Substitutions in a minibinder against endonuclease YncB

One lysine stands out on the surface of YncB, a thermonuclease-family endonuclease from Weeksellaceae. In the starting complex, a 69-residue minibinder surrounds it, laying hydrophobic side chains along its stem and a carboxylate at its charged tip. All structures and effects described here come from a structure prediction model, and real binding may differ.

Target sequence: MIKFYSLLLILLSSFCFSQYKVTRVIDGDTIEVLNNKKEKIRIRLAEIDCPEKGQNFSAKATKFTNDAVWNKTVEIEITSVDRYGRSIGKVYYNNKYLSAELVKKGLAIVYRKYSKDMKLIDLENKAKLKKIGIWSDPNFVIPEQFRKLKKKN

Starting binder sequence: DELERIIIAMIRRYIRMARRLQQRQQQRRQRNDNNDDDDDEIFDIYEDEFQLRKAKQKLQELILKYMNQ

Computed backbone of the complex, before any changes:
């Protein structure tokens, strides 16, 4: 028994799921939630980047996220905090991974600098081949590049 | 005693869940095709991964409680 429990402790993860009430959808990849202490925090969806305001499909990405999670309790695994103090997390609703659902619908691109999840990349490639969402627009600019162009103006 | 029985049962369930996930991942890697059925398998794997991590977290919580009594 003791050796068995010791082995299990070695398999322990540092990551933690918590339940959060979604109070506002800011855009396709950013939501505002209440934690257990009723404090408002912003969650940036992990592994993806949605179109920015002013880009094609931005409203559709926001609507998808809103329909999926607004005013609901979701499970979130916080994976990191960015340099601005925003929590980055994997959001699950109805046992579905929200980032993966957005990628499948062509409403987000995979953020390949920080995601090595081949399942997401496969979903993105299929959306590209079927010209779904973002991939139906031959003039679509990667959101990161769009943000840089906007700042220079 | 009761807590120990619950922990042992949950360890067995966790191991079954982990084996199922590993089998699904192996089957997906071995298929090497690009049909639409692959999407359903991807989302099944995401659901299994989510459920496995939740089960692990609950099990960790119970083991800590047992070791503190």
């Amino acid at each position: 028994m003791i050796k068995f429990y010791s082995l299990l402790l070695i398999l322990l993860s540092s990551f933690c799921f918590s339940q959060y009430k979604v109070t506002r959808v800011i855009d396709g990849d950013t939501i505002e939630v209440l934690n257990n202490k009723k404090e408002k925090i912003r969650i940036r969806l992990a592994e993806i980047d949605c179109p920015e305001k002013g880009q094609n499909f931005s409203a559709k990405a926001t609507k998808f996220t809103n329909d999926a999670v607004w005013n609901k309790t979701v499970e979130i695994e916080i994976t990191s905090v960015d340099r601005y103090g925003r929590s980055i997390g994997k959001v699950y609703y109805n046992n579905k991974y929200l980032s993966a659902e957005l990628v499948k619908k062509g409403l987000a691109i995979v953020y390949r600098k920080y995601s090595k999840d081949m399942k997401l990349i496969d979903l993105e490639n299929k959306a590209k081949l079927k010209k779904i969402g973002i991939w139906s627009d031959p003039n679509f600019v990667i959101p990161e590049q769009f943000r840089k162009l906007k700042k220079k103006n | 005693d009761e807590l120990e029985r619950i922990i042992i049962a949950m360890i067995r369930r966790y191991i079954r869940m982990a084996r199922r996930l590993q089998q699904r991942q192996q089957q997906r890697r071995q298929r090497n095709d690009n049909n639409d059925d692959d999407d359903d398998e991807i989302f099944d794997i995401y659901e299994d991964e989510f459920q496995l991590r939740k089960a692990k977290q609950k099990l960790q919580e119970l083991i800590l409680k047992y070791m503190n009594q």

That lysine is the target's Lys119. The binder has two helices joined by an acidic loop, and the second makes most of the contacts. It runs from the target's helical patch around Lys119, Leu123 and Ala100, past the strand residues Tyr92 and Glu75, to Phe17 and the hydrophobic N-terminal stretch. Each mutant carries two binder substitutions and is compared with the working design, initially the starting sequence. Substitutions are carried forward only when predicted binding improves.

The mutant with Lys54Arg and Lys56Asp is expected to be a weaker binder. In the second helix, Arg54 keeps the lysine's salt bridge to target Glu75 and its packing on Phe17. Position 56 moves from target Leu12 to Phe15, and binder Gln57 loses target Cys16. A carboxylate may suit this greasy stretch poorly, though either substitution could be responsible.

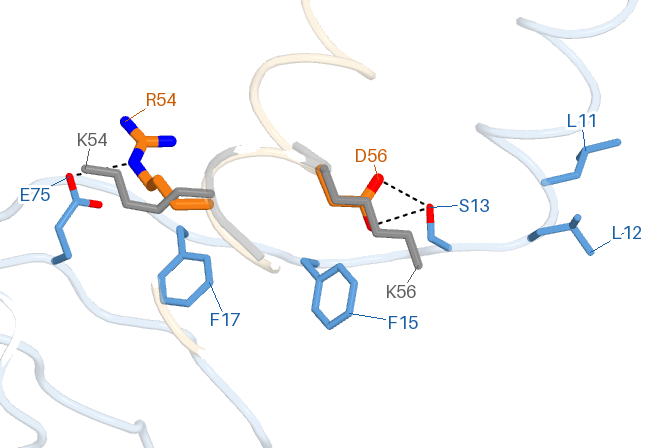
Lys54Arg and Lys56Asp near target Leu12, Phe15, Phe17 and Glu75, with old side chains in gray, new ones in orange and target residues in blue. The close-ups each come from a single predicted structure, whose polar contacts are dashed; the description keeps to bonds found in a majority of the models.

With Arg28Val and Ile42Glu, predicted binding is much weaker, and the model cannot place the binder reliably. Arg28, in the first helix, had formed a salt bridge with target Asp122, while Ile42, in the second, had packed on target Lys119 and Leu123. Valine cannot pair with a charge, and glutamate is a poor replacement for a hydrocarbon surface, so both are plausible causes.

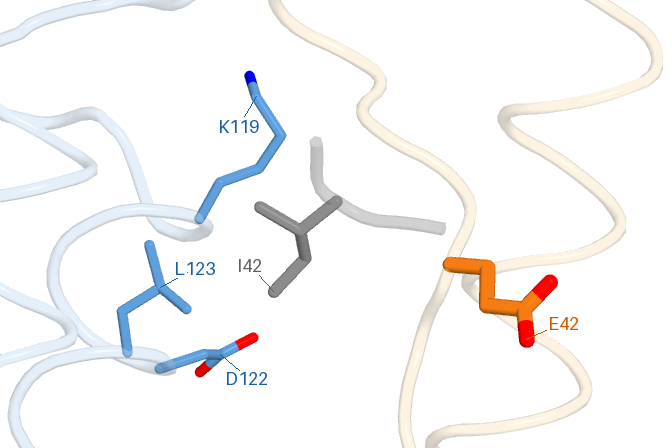
Ile42Glu near target Lys119, Asp122 and Leu123, with the mutant overlaid on the working design's pose.

Ile7Val together with Phe50Leu leaves predicted binding essentially unchanged. Position 7, in the first helix, has no consistent target contact either way. Midway along the second helix, Leu50 retains the phenylalanine's packing on target Phe17, Tyr92 and Asn95 but no longer reaches Glu75. An aromatic ring appears unnecessary there.

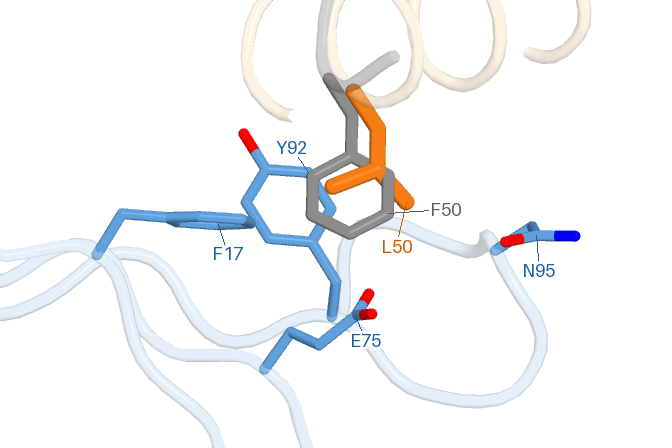
Phe50Leu among target Phe17, Glu75, Tyr92 and Asn95.

Combining Tyr46Ala with Phe50Trp is predicted to weaken binding severely, leaving no dependable model of the complex. Binder Tyr46 had packed on target Tyr97, Ala100, Asp117, Lys119 and Leu120, with hydrogen bonds to Asp117 and the Leu120 backbone. Alanine offers neither the ring nor the hydroxyl, while tryptophan adds bulk one helical turn away.

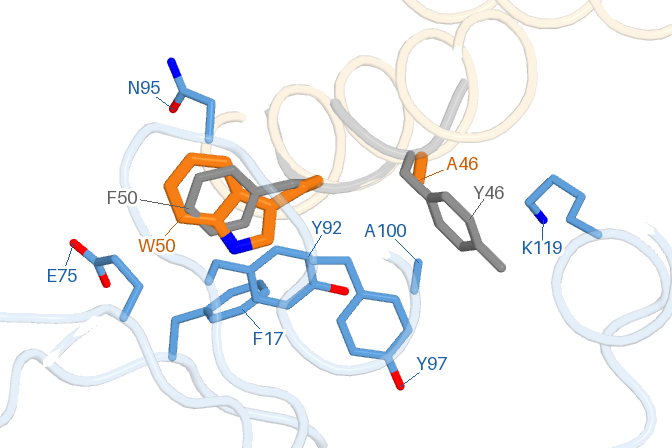
Tyr46Ala and Phe50Trp overlaid on the working design's pose, near target Phe17, Tyr92, Tyr97, Ala100 and Lys119.

For Glu4Asp and Ile8Met, both in the first helix, predicted binding is about the same. Asp4 gains a hydrogen bond to target Tyr5, and Met8 grazes Tyr5 as well as the Met1 that isoleucine brushed. Binder Leu59 and Gln60 also gain contacts along the target's N-terminal stretch. Additional contacts evidently need not improve a prediction.

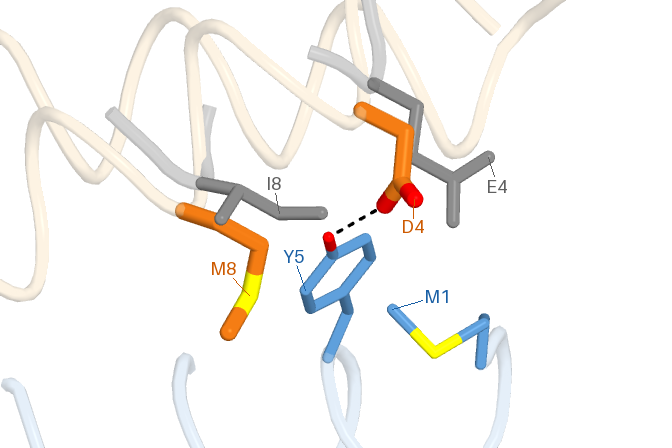
Glu4Asp and Ile8Met beside target Met1 and Tyr5.

Pairing Phe50Leu with Gln60His makes little difference to predicted binding. Leu50 again holds target Phe17, Tyr92 and Asn95. Farther along the second helix, Gln60 only skimmed target Leu12 and Ser13, and histidine only skims Leu11, so there was probably little to lose.

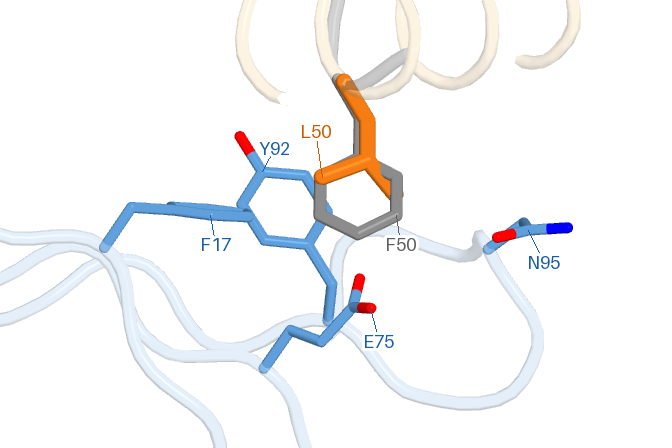
Phe50Leu with target Phe17, Glu75, Tyr92 and Asn95.

The Ile7Val and Ile42Glu mutant is predicted to bind far worse. Glu42 loses the packing on target Lys119 and Leu123 and forms no lasting salt bridge in exchange. The binder's salt bridges to target Asp122 and Lys130 also disappear, and binder Asp44 comes near the like-charged target Glu101. Since Val7 makes no steady contact and was tolerated earlier, Glu42 is the likely cause. A nearby lysine does not guarantee a good site for an acid, because its stem is itself a hydrophobic surface.

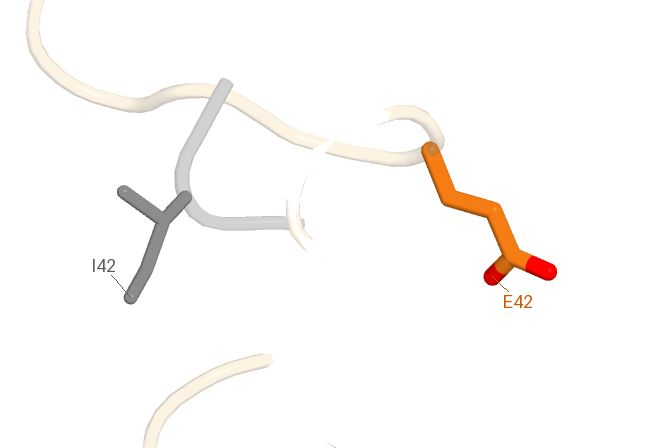
Ile42Glu, with the earlier binder overlaid on the new pose and no target residue near enough to draw.

Predicted binding is sharply reduced with Phe43Asp and Ala55Val, and the binder's position becomes uncertain. Both lie in the second helix, but only Phe43 had steady contacts, with target Ala100, Glu101, Lys104 and Leu123. Aspartate removes the ring and would put a negative charge near Glu101, which makes it the likelier culprit, although valine is also less favorable to a helix than alanine.

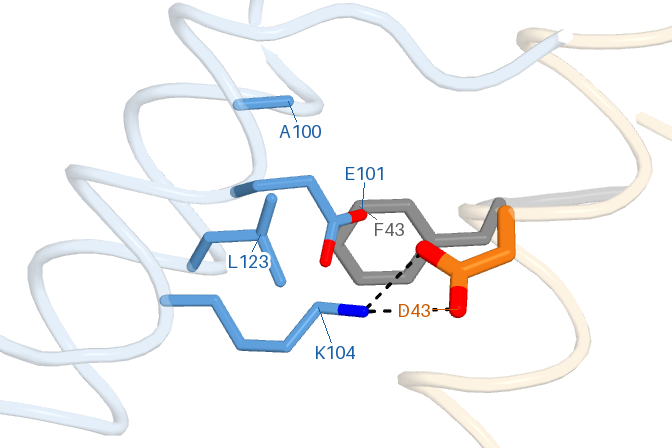
Phe43Asp beside target Ala100, Glu101, Lys104 and Leu123.

Phe43Trp with Gln57Gly is expected to give a much weaker binder, for which no convincing arrangement emerges. Tryptophan may be too large for the space by target Ala100 and Leu123. Glycine removes the side chain of a residue that packed on target Cys16 and Phe17 and hydrogen-bonded to the Phe17 backbone. The two effects cannot be separated.

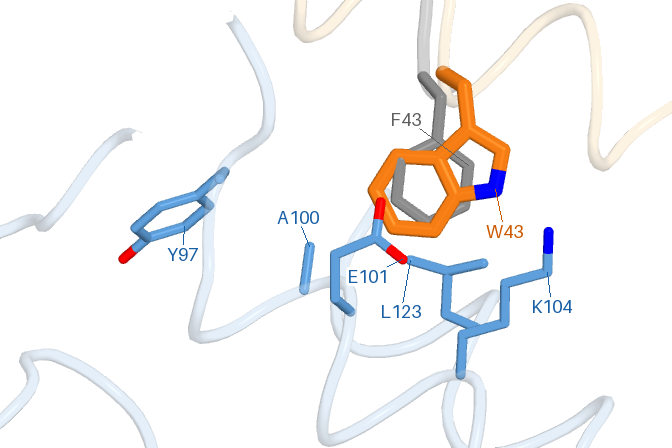
Phe43Trp near target Tyr97, Ala100, Glu101, Lys104 and Leu123.

When Glu4Val accompanies Phe50Leu, predicted binding holds roughly steady. Neither residue at position 4 has a persistent target contact, and Leu50 once more packs on target Phe17, Tyr92 and Asn95. Leucine's tolerance alongside different partners suggests that phenylalanine's extra reach to target Glu75 matters little.

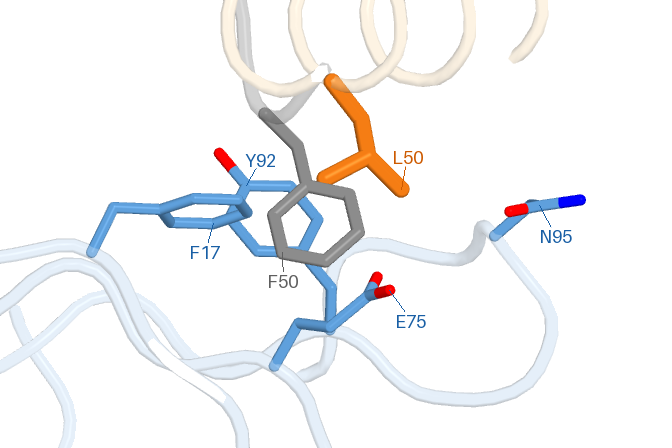
Phe50Leu against target Phe17, Glu75, Tyr92 and Asn95.

Introducing Ile8Tyr and Gln60Met has no clear effect on predicted binding. Tyr8 brushes target Met1 and Ile2, and Met60 brushes target Ile10 and Ser13. Like the residues they replace, both make only glancing contact, which may explain why their chemistry matters so little.

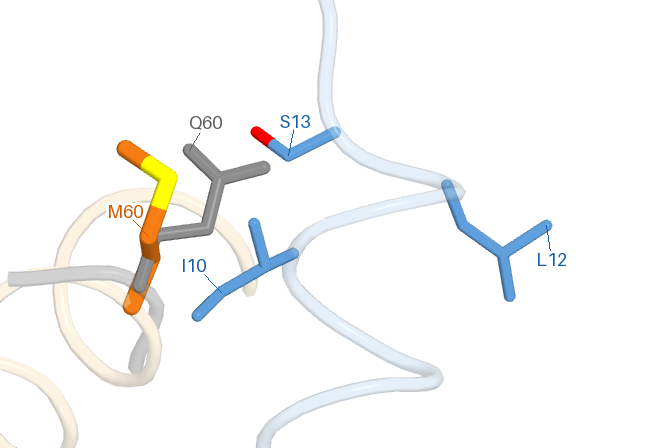
Gln60Met near target Ile10, Leu12 and Ser13.

Arg28Tyr with Arg53Gly is predicted to strengthen binding, and this mutant becomes the working design. Tyr28 exchanges the salt bridge to target Asp122 for a hydrogen bond and packs on Lys119, plausibly covering more of that lysine's stem. Gly53, in the second helix, gives up a salt bridge to target Glu77, a hydrogen bond to Tyr92 and nearly all contact with Phe17. Elsewhere, binder Asp39 gains a salt bridge to target Lys104, and binder Lys56 packs on target Phe15. Tyrosine offers the easier explanation, but neither substitution is tested alone.

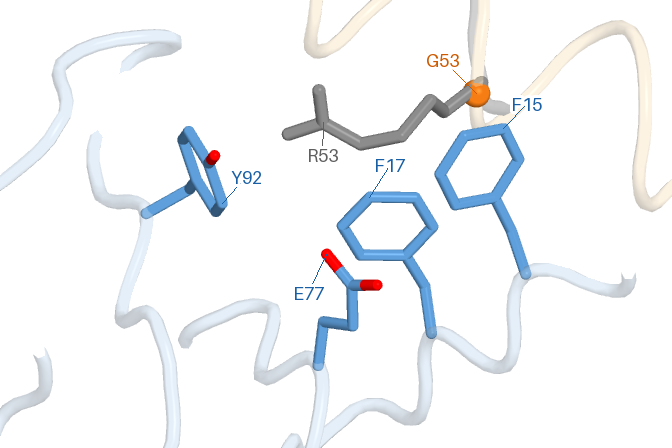
Arg53Gly near target Phe15, Phe17, Glu77 and Tyr92.

On this new background, Tyr14Phe and Asp37Ala leave predicted binding much as it was. Phe14, in the first helix, packs on target Leu12, where tyrosine had no steady contact. In the loop, Ala37 trades a faint touch on target Lys130 for a backbone hydrogen bond to Lys126. Binder Lys56 loses its hydrogen bond to target Ser13 and its packing on Phe15, so gains and losses may cancel.

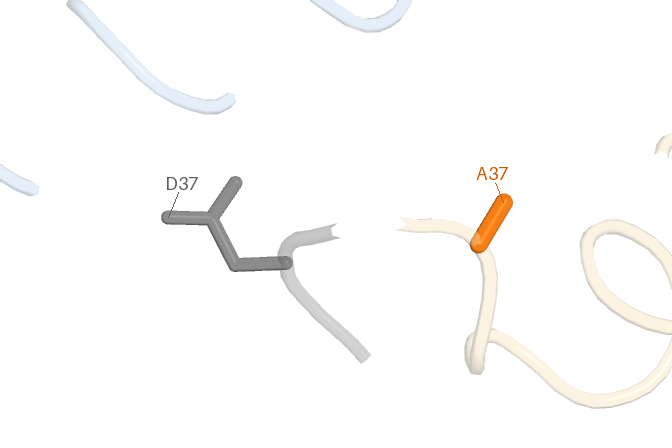
Asp37Ala, with the earlier binder overlaid on the new pose and no target residue close enough to show.

With Asp38Leu and Lys56Ser, predicted binding is improved, and both join the working design. Position 38, at the start of the second helix, only grazes target Lys126 before and after. Ser56 keeps the hydrogen bond to the target's Ser13 backbone and the packing on Phe15, while dropping the packing on Ile10 and Ser13. In the first helix, Glu4, Ile11 and Tyr14 gain contacts with target Tyr5, Leu8 and Leu12, respectively. A small, neutral residue at 56 may let the hydrophobic stretch settle closer, though Leu38 could also contribute.

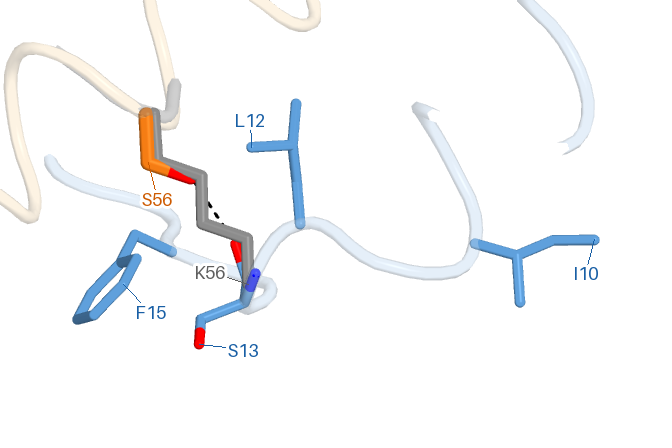
Lys56Ser beside target Ile10, Leu12, Ser13 and Phe15.

The mutant carrying Asp36Leu and Phe50Trp is predicted to bind worse. Leu36, in the loop, makes a backbone hydrogen bond to target Lys126, which aspartate only brushed. Trp50 keeps phenylalanine's partners and adds a hydrogen bond to target Glu75, but binder Gln51 loses its hydrogen bond to target Asn95, and Gln57 loses Cys16. The larger ring may displace its neighbors. Still, the complex holds together with Trp50, which points to Tyr46Ala as the main problem in the earlier pairing.

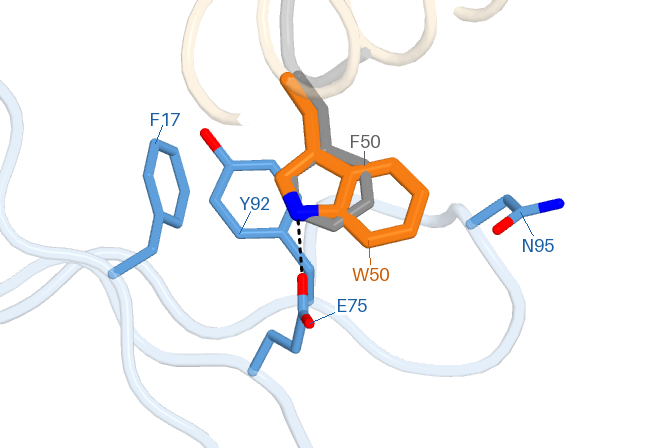
Phe50Trp among target Phe17, Glu75, Tyr92 and Asn95.

Ile42Val plus Glu49Lys gives much weaker predicted binding and no trustworthy placement. Both binder positions had contacted target Lys119. Valine shortens the side chain that packed on it and Leu123, while lysine replaces the salt bridge with a likely repulsion. The charge reversal is chemically more drastic, but its share is unknown.

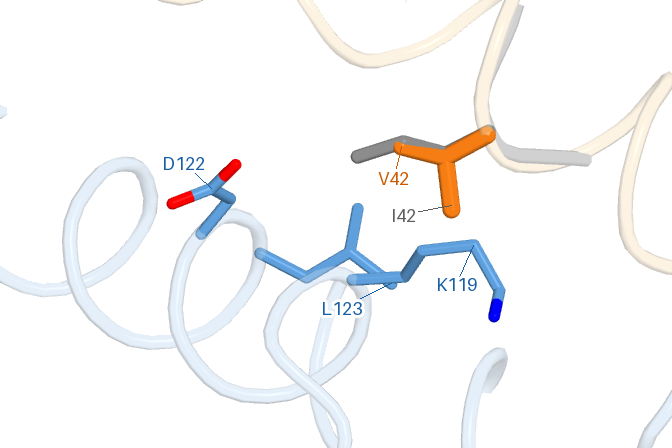
Ile42Val overlaid on the working design's pose, near target Lys119, Asp122 and Leu123.

After Glu49Asp and Gln51Lys, predicted binding is greatly reduced, and the model settles on no reliable complex. Aspartate keeps the charge but may be too short to reach target Lys119. Lysine lacks the amide with which binder Gln51 hydrogen-bonded to target Asn95. Either loss could matter.

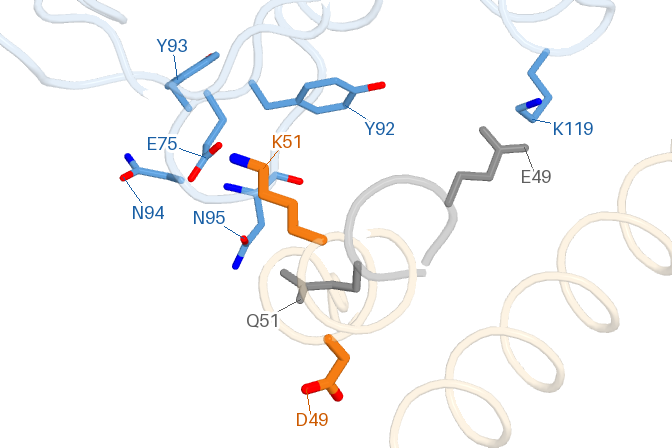
Glu49Asp and Gln51Lys overlaid on the working design's pose, near target Tyr92, Asn95 and Lys119.

The Phe43Asp and Ile63Leu mutant is expected to be a far weaker binder, with its orientation unresolved. Ile63, late in the second helix, had packed on target Tyr5, Leu8 and Leu9, and leucine keeps that hydrophobic character. Asp43 has now accompanied a large loss with different partners, reinforcing the inference that the patch around target Ala100 and Leu123 needs a nonpolar side chain.

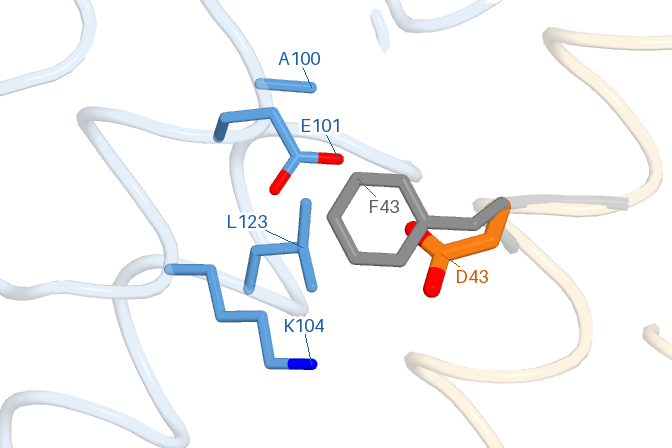
Phe43Asp overlaid on the working design's pose, beside target Ala100, Glu101, Lys104 and Leu123.

With Asn35Ala and Tyr66His, predicted binding is effectively unchanged. Loop position 35 touches target Lys126 only lightly as either residue. Near the binder's C-terminus, His66 packs on target Tyr5 as tyrosine did, so a smaller ring seems sufficient.

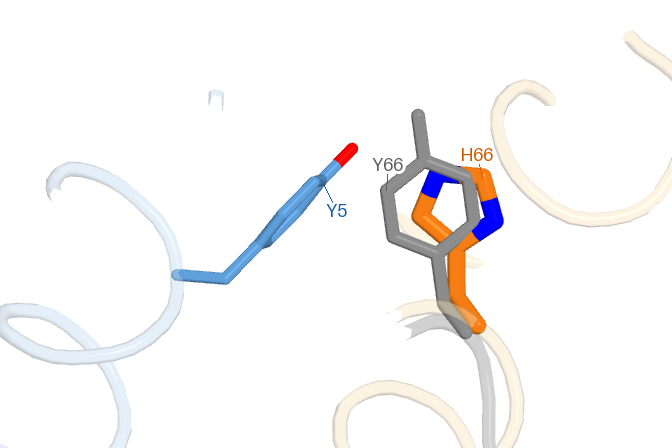
Tyr66His against target Tyr5.

The best design overall carries Arg28Tyr, Asp38Leu, Arg53Gly and Lys56Ser. It is predicted to bind better than the starting design, and its interface is modelled with confidence.

Final binder sequence: DELERIIIAMIRRYIRMARRLQQRQQQYRQRNDNNDDLDDEIFDIYEDEFQLGKASQKLQELILKYMNQ

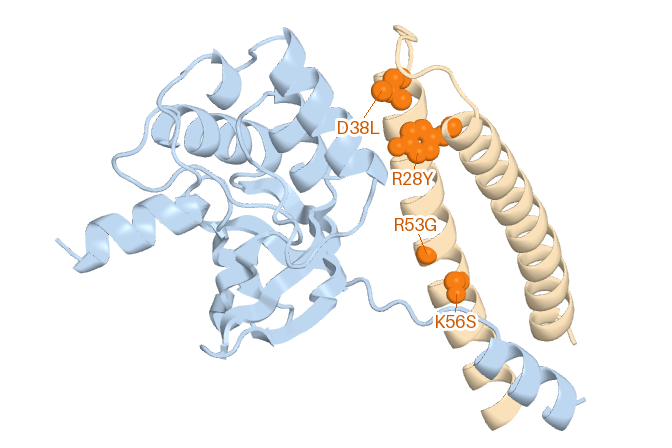
The final complex, with the target in pale blue, the binder in pale orange and side chains that differ from the start as orange spheres.

The predictions favor a binder anchored on the target's helical patch around Lys119. That means isoleucine at binder position 42 against Lys119 and Leu123, phenylalanine at 43 by Ala100, and tyrosine at 46 to combine packing with hydrogen bonds to Asp117 and the Leu120 backbone. They also favor keeping Glu49 paired with target Lys119, Gln51 at Asn95 and Gln57 at Phe17, although each was changed only alongside another residue. Binder position 50 suits a medium hydrophobic side chain, either phenylalanine or leucine.

Around that core, the favored pairs are Tyr28 with Gly53 and Leu38 with Ser56, while binder positions 4, 7, 8 and 60 appear permissive. The predictions argue against acids at 42 and 43 and against removing the ring at 46. More tentatively, they disfavor tryptophan at 43 or 50, aspartate at 56, and a shortened or positively charged side chain at 49.